The target was cytochrome b-c1 complex subunit 7 from Kluyveromyces lactis: MPQTFTSIAKIGDYILRTPALAKVVVPIAHQFINLSGYRKMGLRFDDLIEEENELAQTALRRLPADESYARIYRIINAHQLSLSHHLLPKDKWTKPEDDIPYLTPYLLEAEAFVKEKEELDNLEVAK

The starting antibody Fv, with VH and VL each numbered sequentially, was: VH: QVQLQESGPGLVKPSQTLSLTCSFSGFSLSISIYGVGWIRQPSGKGLEWLAYIDGDDDKYYNPSLKSRLTISKDTSKNQVSLKITSVTAADTAVYFCARTFIDIIDYWGQGTLVTVSS VL: DIQMTQSTSSLSASVGDRVTITCRASQRILWNVAWYQQKPGKAVKLLIYYLRIRQSGVPSRFSGSGSGTDYTLTISSLQQEDFATYFCQQHNSDSWTFGQGTKLEIK

The predicted pose of the binder on its target:
């Protein structure tokens, strides 16, 4: 099944809105994220989104300037840490409350726009 | 330009069913990430979320009111409807419809006043 | 169900003031916090979502912050058009809830 940004977001939203699943999945997801390396390098999850994607490029173009500069800084800093085989001190690791999905709304909006255009084009053909 | 407009009866008698319709433009519920929800505000009081429905026909209700609420959509007409059964004076409020994008309420209608009175 | 409490119902300020409006959640939430502006006769307007991301078209004088259970909306230099009622909202649970609102009035 090809994954879309919309389908990934809807699966996550379903889990968070289902109390029984959230009680189990959220603590497990937090442990998994804490064991991953990206927060130890000062990154956010959305910093990992592949840029060689037309939807990602559209989202990045729409990102406010202050968010864009902050994103670039985090990525450059993480790259330097990776080249030197270092991690940040633990007190500077990305905290869960700061791991904001700042790019995801722009990706989902870009994907929705493509779907709206496809549907409009299909209506014109059917008429 | 995303626009939403509520329509409703203005006045409803106690114990009857309140029916509200949201007509919208500038987006379509054929796109699964969009939705339309309902929020109400009694006079001089805060906002209370009621329900929303998304493009996949998934329905979400405020748990404290769920037994009285029914939300539905007509994608071809760009309309979403809300029914509230067994109304009382406590249901007197301004009713807003609003677009949801993911879990973000990003555009609101102007609201329509509904009064429950004998 | 997560309750959002805005303990200040009314706040008086002058044009040019720095204003902070607070909201407290009944339990820890992450970044699923939004702020809304309501003026009489106008549609409710989204200002901030996901804790601190400004909605398109919202002036940079509006900012959001917070962690744990305490959340704030800050207006760095109050303008005449900013006199309104402000609501916080959470969606980190199975029910979306709003704070009671804080009315910002001319001093």
């Amino acid at each position: 099944m090809p994954q879309t940004f919309t389908s990934i977001a809807k699966i996550g939203d379903y889990i968070l809105r289902t109390p029984a699943l959230a009680k189990v999945v959220v603590p497990i997801a937090h442990q998994f994220i804490n064991l991953s390396g990206y927060r130890k390098m000062g990154l956010r999850f959305d910093d990992l989104i592949e840029e060689e994607n037309e939807l990602a490029q559209t989202a990045l173009r729409r990102l406010p300037a202050d968010e864009s500069y902050a994103r670039i800084y985090r990525i450059i800093n993480a790259h330097q840490l990776s080249l030197s085989h270092h991690l940040l001190p633990k007190d500077k690791w990305t905290k869960p409350e700061d791991d904001i999905p700042y790019l995801t709304p722009y990706l989902l909006e870009a994907e929705a726009f493509v779907k709206e255009k496809e549907e409009l084009d299909n209506l014109e053909v059917a008429k | 330009q995303v626009q939403l407009q509520e329509s409703g009866p203005g006045l409803v008698k106690p114990s009857q069913t309140l029916s509200l319709t949201c007509s919208f433009s500038g987006f379509s519920l054929s796109i699964s990430i969009y939705g339309v929800g309902w929020i109400r505000q009694p006079s001089g009081k805060g906002l209370e979320w009621l329900a929303y429905i998304d493009g996949d026909d998934d329905k979400y209700y405020n748990p404290s009111l769920k037994s009285r609420l029914t939300i539905s959509k007509d994608t071809s007409k760009n309309q979403v409807s809300l029914k509230i059964t067994s109304v009382t004076a406590a249901d007197t409020a301004v009713y807003f419809c609003a677009r949801t994008f993911i879990d973000i309420i990003d555009y609101w209608g102007q609201g329509t006043l509904v009064t429950v009175s004998s | 169900d997560i309750q959002m409490t805005q303990s200040t119902s009314s706040l008086s300020a002058s044009v040019g003031d720095r204003v902070t409006i607070t909201c407290r959640a009944s339990q820890r939430i992450l970044w699923n916090v939004a702020w809304y502006q309501q003026k009489p006769g106008k549609a409710v307007k989204l200002l901030i979502y996901y804790l601190r991301i400004r909605q398109s078209g919202v002036p940079s004088r509006f900012s959001g912050s917070g962690s744990g259970t305490d959340y704030t909306l800050t207006i760095s230099s109050l303008q005449q058009e900013d006199f309104a009622t402000y609501f916080c909202q959470q969606h980190n649970s199975d029910s979306w809830t709003f704070g009671q609102g804080t009315k910002l009035e001319i001093k």

Every gain, loss and neutral result described here, like every structure, was computed rather than measured.

The first variant carried VH Y60→H, which left computed binding about the same. This CDR-H2 tyrosine had rested against target R17, whereas histidine lay against target F5. VH S32 picked up a hydrogen bond to target R17, but VL R54 lost its salt bridge to target D66. Gains and losses may have cancelled, and the starting design remained the parent.

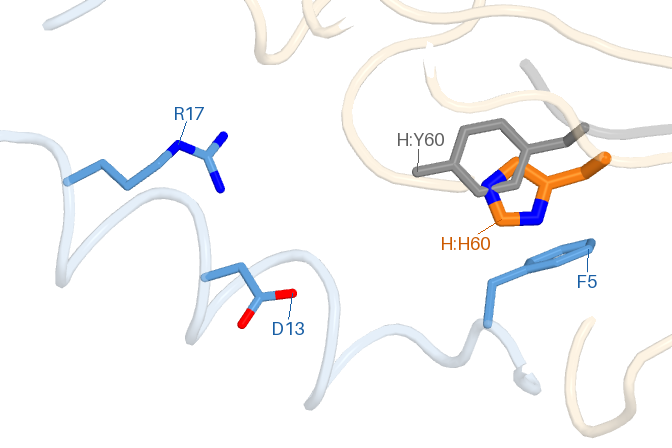
VH Y60→H, with the old side chain in gray, the new one in orange and target F5, D13 and R17 in blue. The close-ups each come from a single predicted structure, whose polar contacts are dashed; the description keeps to bonds found in a majority of the models.

With VH I31→T in CDR-H1, computed binding went down sharply. Isoleucine had covered A112, K115 and E116 on a target helix, and the threonine variant could not be placed reliably. Lysine and glutamate have nonpolar stems beneath their charged tips, and the smaller, more polar threonine probably suited that surface poorly.

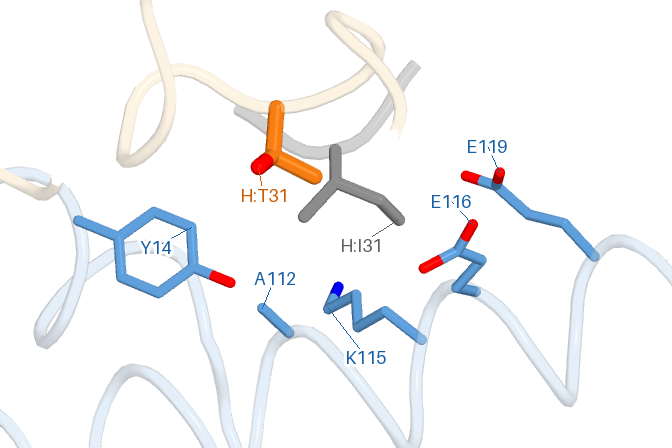
VH I31→T with target Y14, A112, K115, E116 and E119.

The framework substitution VL Y49→I was predicted to be harmful. Tyrosine had leaned on target P105, and with isoleucine the binding orientation became uncertain. Aromatic rings stack well on proline, so the loss of a flat face was a plausible cause.

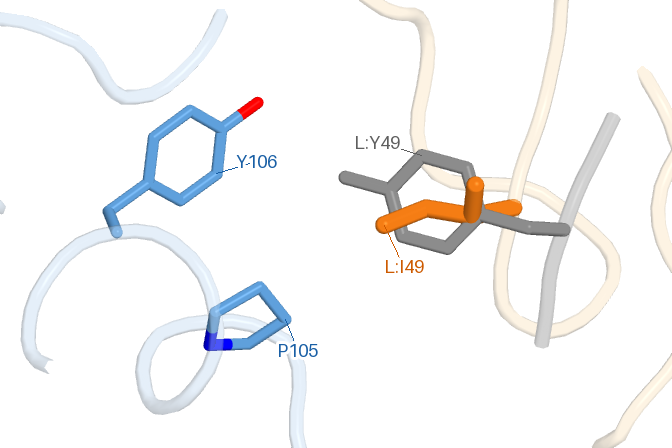
VL Y49→I with target P105 and Y106.

For VL I53→W in CDR-L2, the predicted effect was strongly negative. Isoleucine had sat against I100 and Y102 in a target loop. Tryptophan may have been too bulky there, although no dependable structure emerged to show a clash.

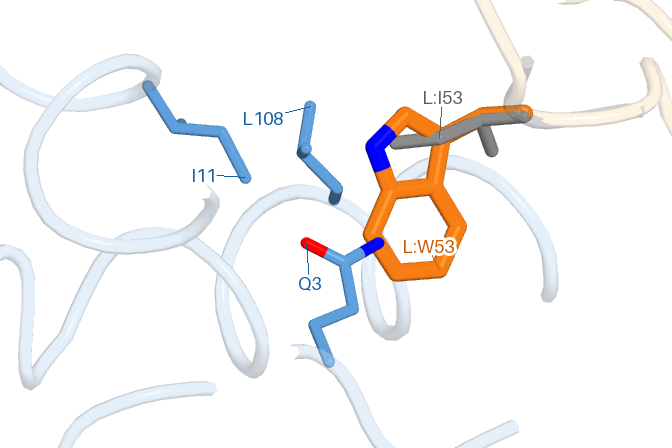
VL I53→W, with the old binder laid onto the new pose and target Q3, I11 and L108 drawn.

Combining VH F101→L with VL I53→L made computed binding go up, and this variant became the parent. In CDR-H3, phenylalanine had touched target P105, L108 and E109, of which leucine kept only E109. That glutamate gained a hydrogen bond from VH Y34 and a salt bridge from VH R99, perhaps because removing the ring gave them room. VL L53 retained target I100 and Y102 and also reached target E67. Neither substitution was tried alone, so the credit could not be divided.

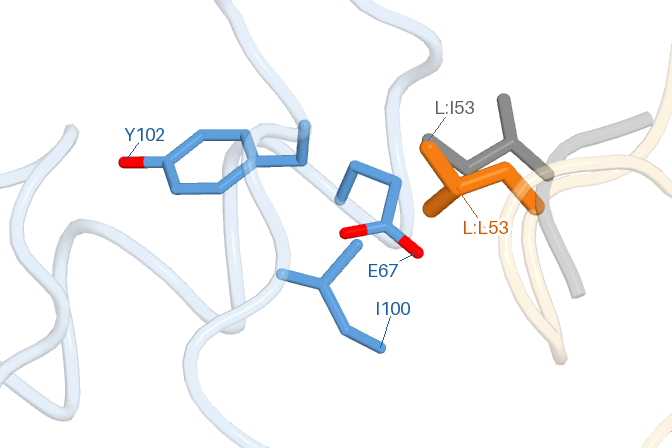
VL I53→L with target E67, I100 and Y102.

The pair VL L30→R and VL L53→I was predicted to be harmless but brought no gain, so it was not kept. Arginine in CDR-L1 lay against target P96 and E97, as leucine had, without forming a salt bridge. The restored isoleucine held target E67 and Y102 but let go of I100. Elsewhere, VH R99 lost its bridge to target E109, possibly offset by a new hydrogen bond from VH S30 to target E116.

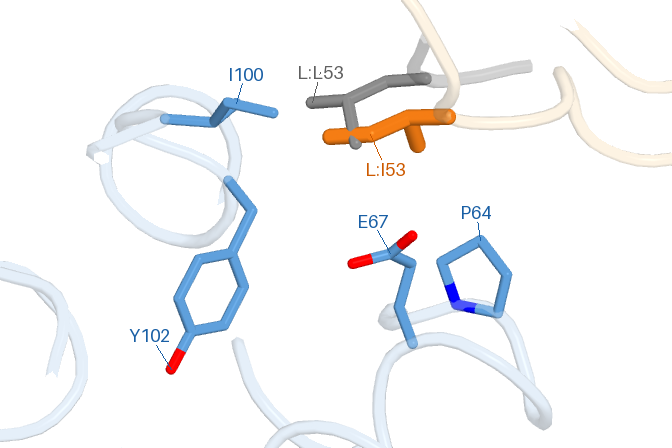
VL L53→I with target P64, E67, I100 and Y102.

When VH S32→L and VL W31→L were made together, computed binding went far down. The serine had shared a backbone hydrogen bond with target K10, and the tryptophan had covered target I100 and P101. The variant had no trustworthy placement, and this result alone could not distinguish added bulk in CDR-H1 from lost aromatic surface in CDR-L1.

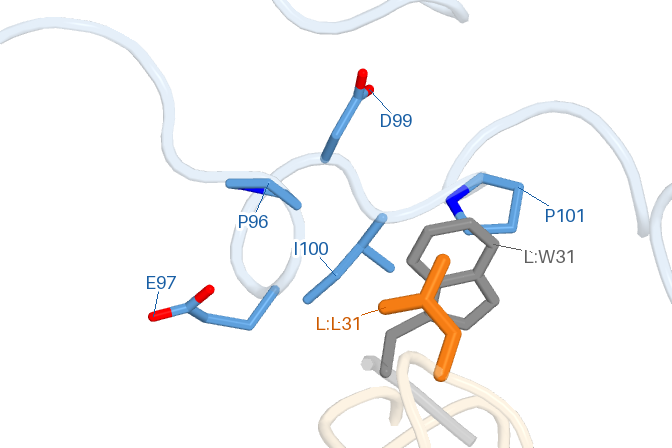
VL W31→L with target P96, E97, D99, I100 and P101.

On its own, VL L30→R had a negative predicted effect. Arginine kept leucine's contacts with target P96 and E97 and added M1 and T4, but it also approached the positive charge of target R39. VH Y34 meanwhile lost its hydrogen bond to target E109. Repulsion may have contributed, but the same arginine had been tolerated alongside VL L53→I, so any penalty seemed to depend on its surroundings.

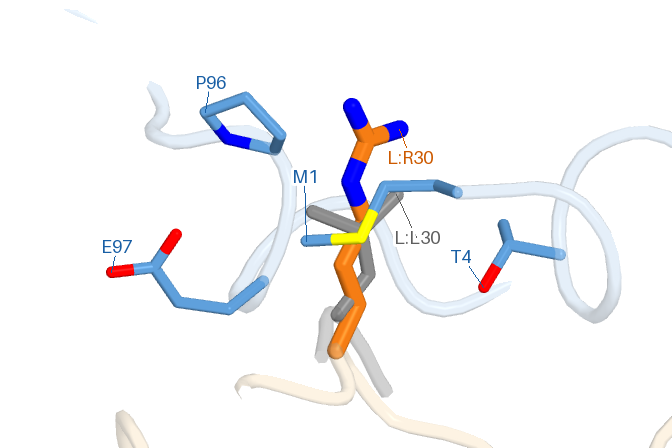
VL L30→R with target M1, T4, P96 and E97.

VH I33→W in CDR-H1 was predicted to be helpful and was carried forward. Isoleucine had contacted target T6, L108, E109 and A112. With tryptophan the antibody shifted, and the new residue met target Y14, T18 and L21 as well as L108, E111, A112 and K115, with a hydrogen bond to the backbone of L108. The indole probably helped by spanning separate stretches of the target with a broad face and an NH donor. VH D56 also gained a salt bridge to target R17, though it came close to the like-charged target D13.

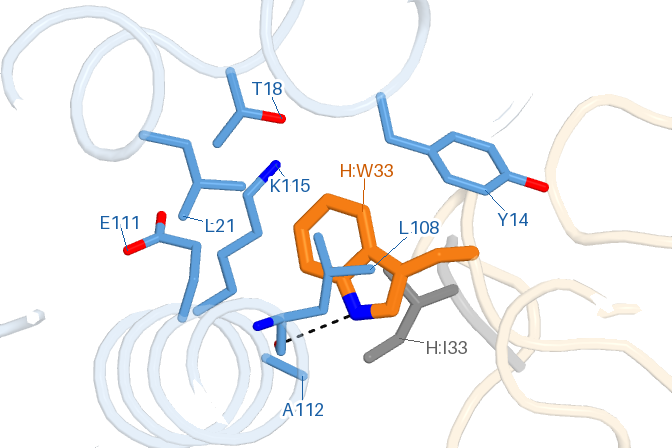
VH I33→W with target Y14, T18, L21, L108, E111, A112 and K115.

On this parent, the reversion VL L53→I sent computed binding down. Leucine had reached target E67, I100 and Y102, while isoleucine touched only Y102. The two are isomers, so the difference probably lay in shape, with leucine branching farther from the backbone. The preference was not absolute, given the neutral result when this reversion accompanied VL L30→R.

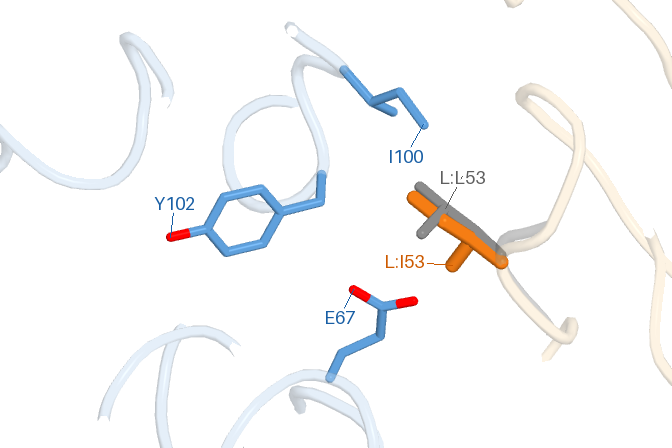
VL L53→I with target E67, I100 and Y102.

The predicted effect of VL H91→S in CDR-L3 was positive, making this variant the new parent. Histidine had only grazed target S7, and serine made no lasting contact with the target. VH I102 lost its contact with target K10, and VH D103 its hydrogen bond to target S7. The contacts did not explain the improvement.

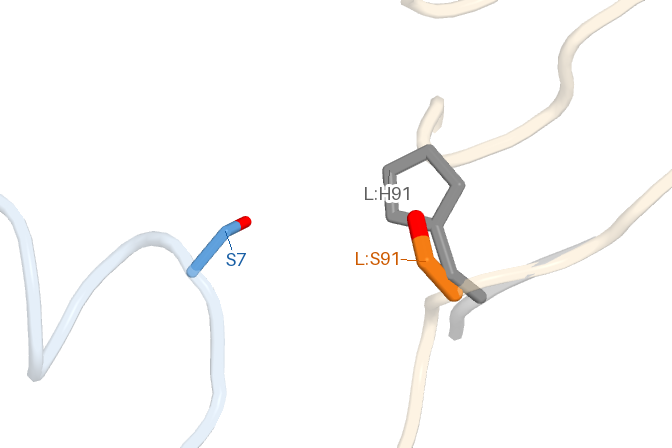
VL H91→S with target S7.

Computed binding held roughly steady with VL D94→N, also in CDR-L3, and the parent was retained. Aspartate had rested on target T4, whereas asparagine formed a hydrogen bond to the backbone of target Q3. Target E97 gained a salt bridge from VL R28 but lost contact with VL L30. The negative charge at VL position 94 therefore appeared dispensable.

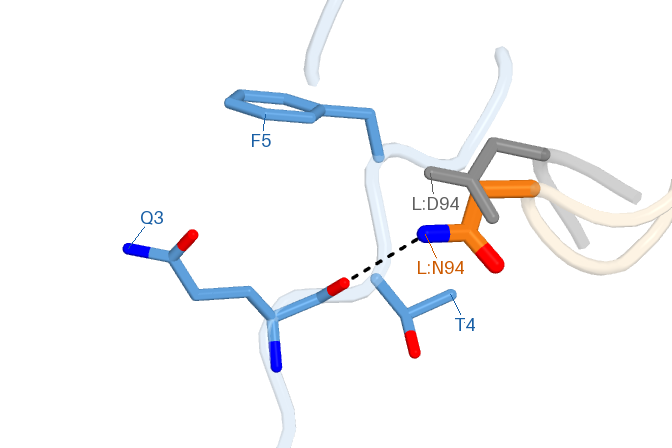
VL D94→N with target Q3, T4 and F5.

VH Y34→K in CDR-H1 was predicted to be very harmful. Tyrosine had lain over target A112, and lysine instead formed a salt bridge with target E109. Nearby, VH I31 lost target K115 and VH S32 lost target Y14. The new charge pair apparently could not repay the lost packing, perhaps because that glutamate already had a partner in VH R99.

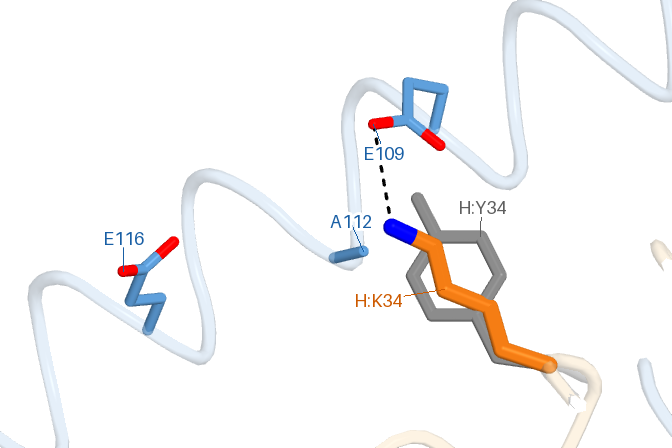
VH Y34→K with target E109, A112 and E116.

At the neighboring position, VH G35→R had a neutral predicted effect and was not adopted. Glycine had made no consistent target contact, while arginine lay against target Y14 and hydrogen-bonded to it. However, VH S32 gave up that same tyrosine and VH W33 lost target L21, suggesting that contacts had been redistributed with little net benefit.

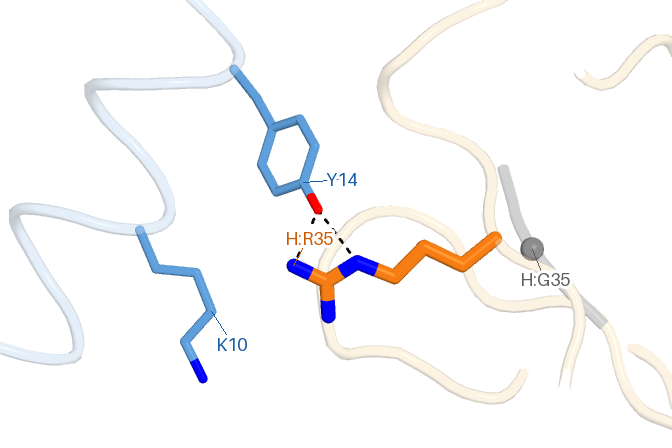
VH G35→R with target K10 and Y14.

With VL W31→L alone, computed binding went down steeply. In this parent, tryptophan had spanned target I8, E97, I100 and P101, and the leucine variant found no convincing orientation. Leucine is also hydrophobic, so the size and flatness of the ring probably mattered. This substitution might have sufficed to explain the earlier drop with VH S32→L, whose own effect stayed unknown.

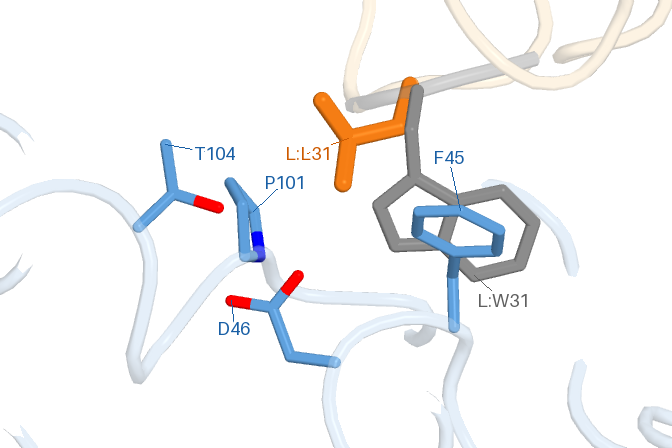
VL W31→L, with the old binder laid onto the new pose and target F45, D46, P101 and T104 drawn.

The best design overall carried VH I33→W, VH F101→L, VL I53→L and VL H91→S: VH: QVQLQESGPGLVKPSQTLSLTCSFSGFSLSISWYGVGWIRQPSGKGLEWLAYIDGDDDKYYNPSLKSRLTISKDTSKNQVSLKITSVTAADTAVYFCARTLIDIIDYWGQGTLVTVSS VL: DIQMTQSTSSLSASVGDRVTITCRASQRILWNVAWYQQKPGKAVKLLIYYLRLRQSGVPSRFSGSGSGTDYTLTISSLQQEDFATYFCQQSNSDSWTFGQGTKLEIK

Its computed binding was far better than that of the starting design, and its interface was predicted with moderate confidence.

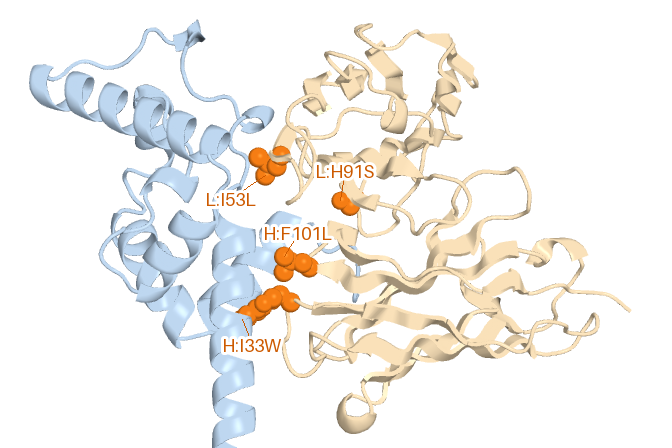
The whole final complex, with the target in pale blue, the binder in pale orange and side chains that differ from the start as orange spheres.

Against this target, the predictions favored well-fitted nonpolar and aromatic side chains in two regions. On the target helix around L108 to E116, CDR-H1 did best with isoleucine at VH 31, tyrosine at VH 34 and a tryptophan at VH 33 that reached across to target Y14. On the target stretch from P96 to Y102, the preferred residues were tryptophan at VL 31 and leucines at VL 30 and 53. Tyrosine at VL 49 and serine at VL 91 were also favored, though neither contacted the target in the final model, while leucine at VH 101 was supported only as part of a pair. Salt bridges from VH D54, VH D56, VH R99 and VL R54 to target K10, R17, E109 and D66, respectively, accompanied this packing but were not tested by substitution.

The predictions argued against making VH 31 small and polar, replacing the ring at VH 34 with a charge, shrinking VL W31, or putting a bulky ring at VL 53. Arginine at VL 30 was neutral at best, and a new hydrogen bond or salt bridge generally brought no predicted gain when existing packing was lost with it.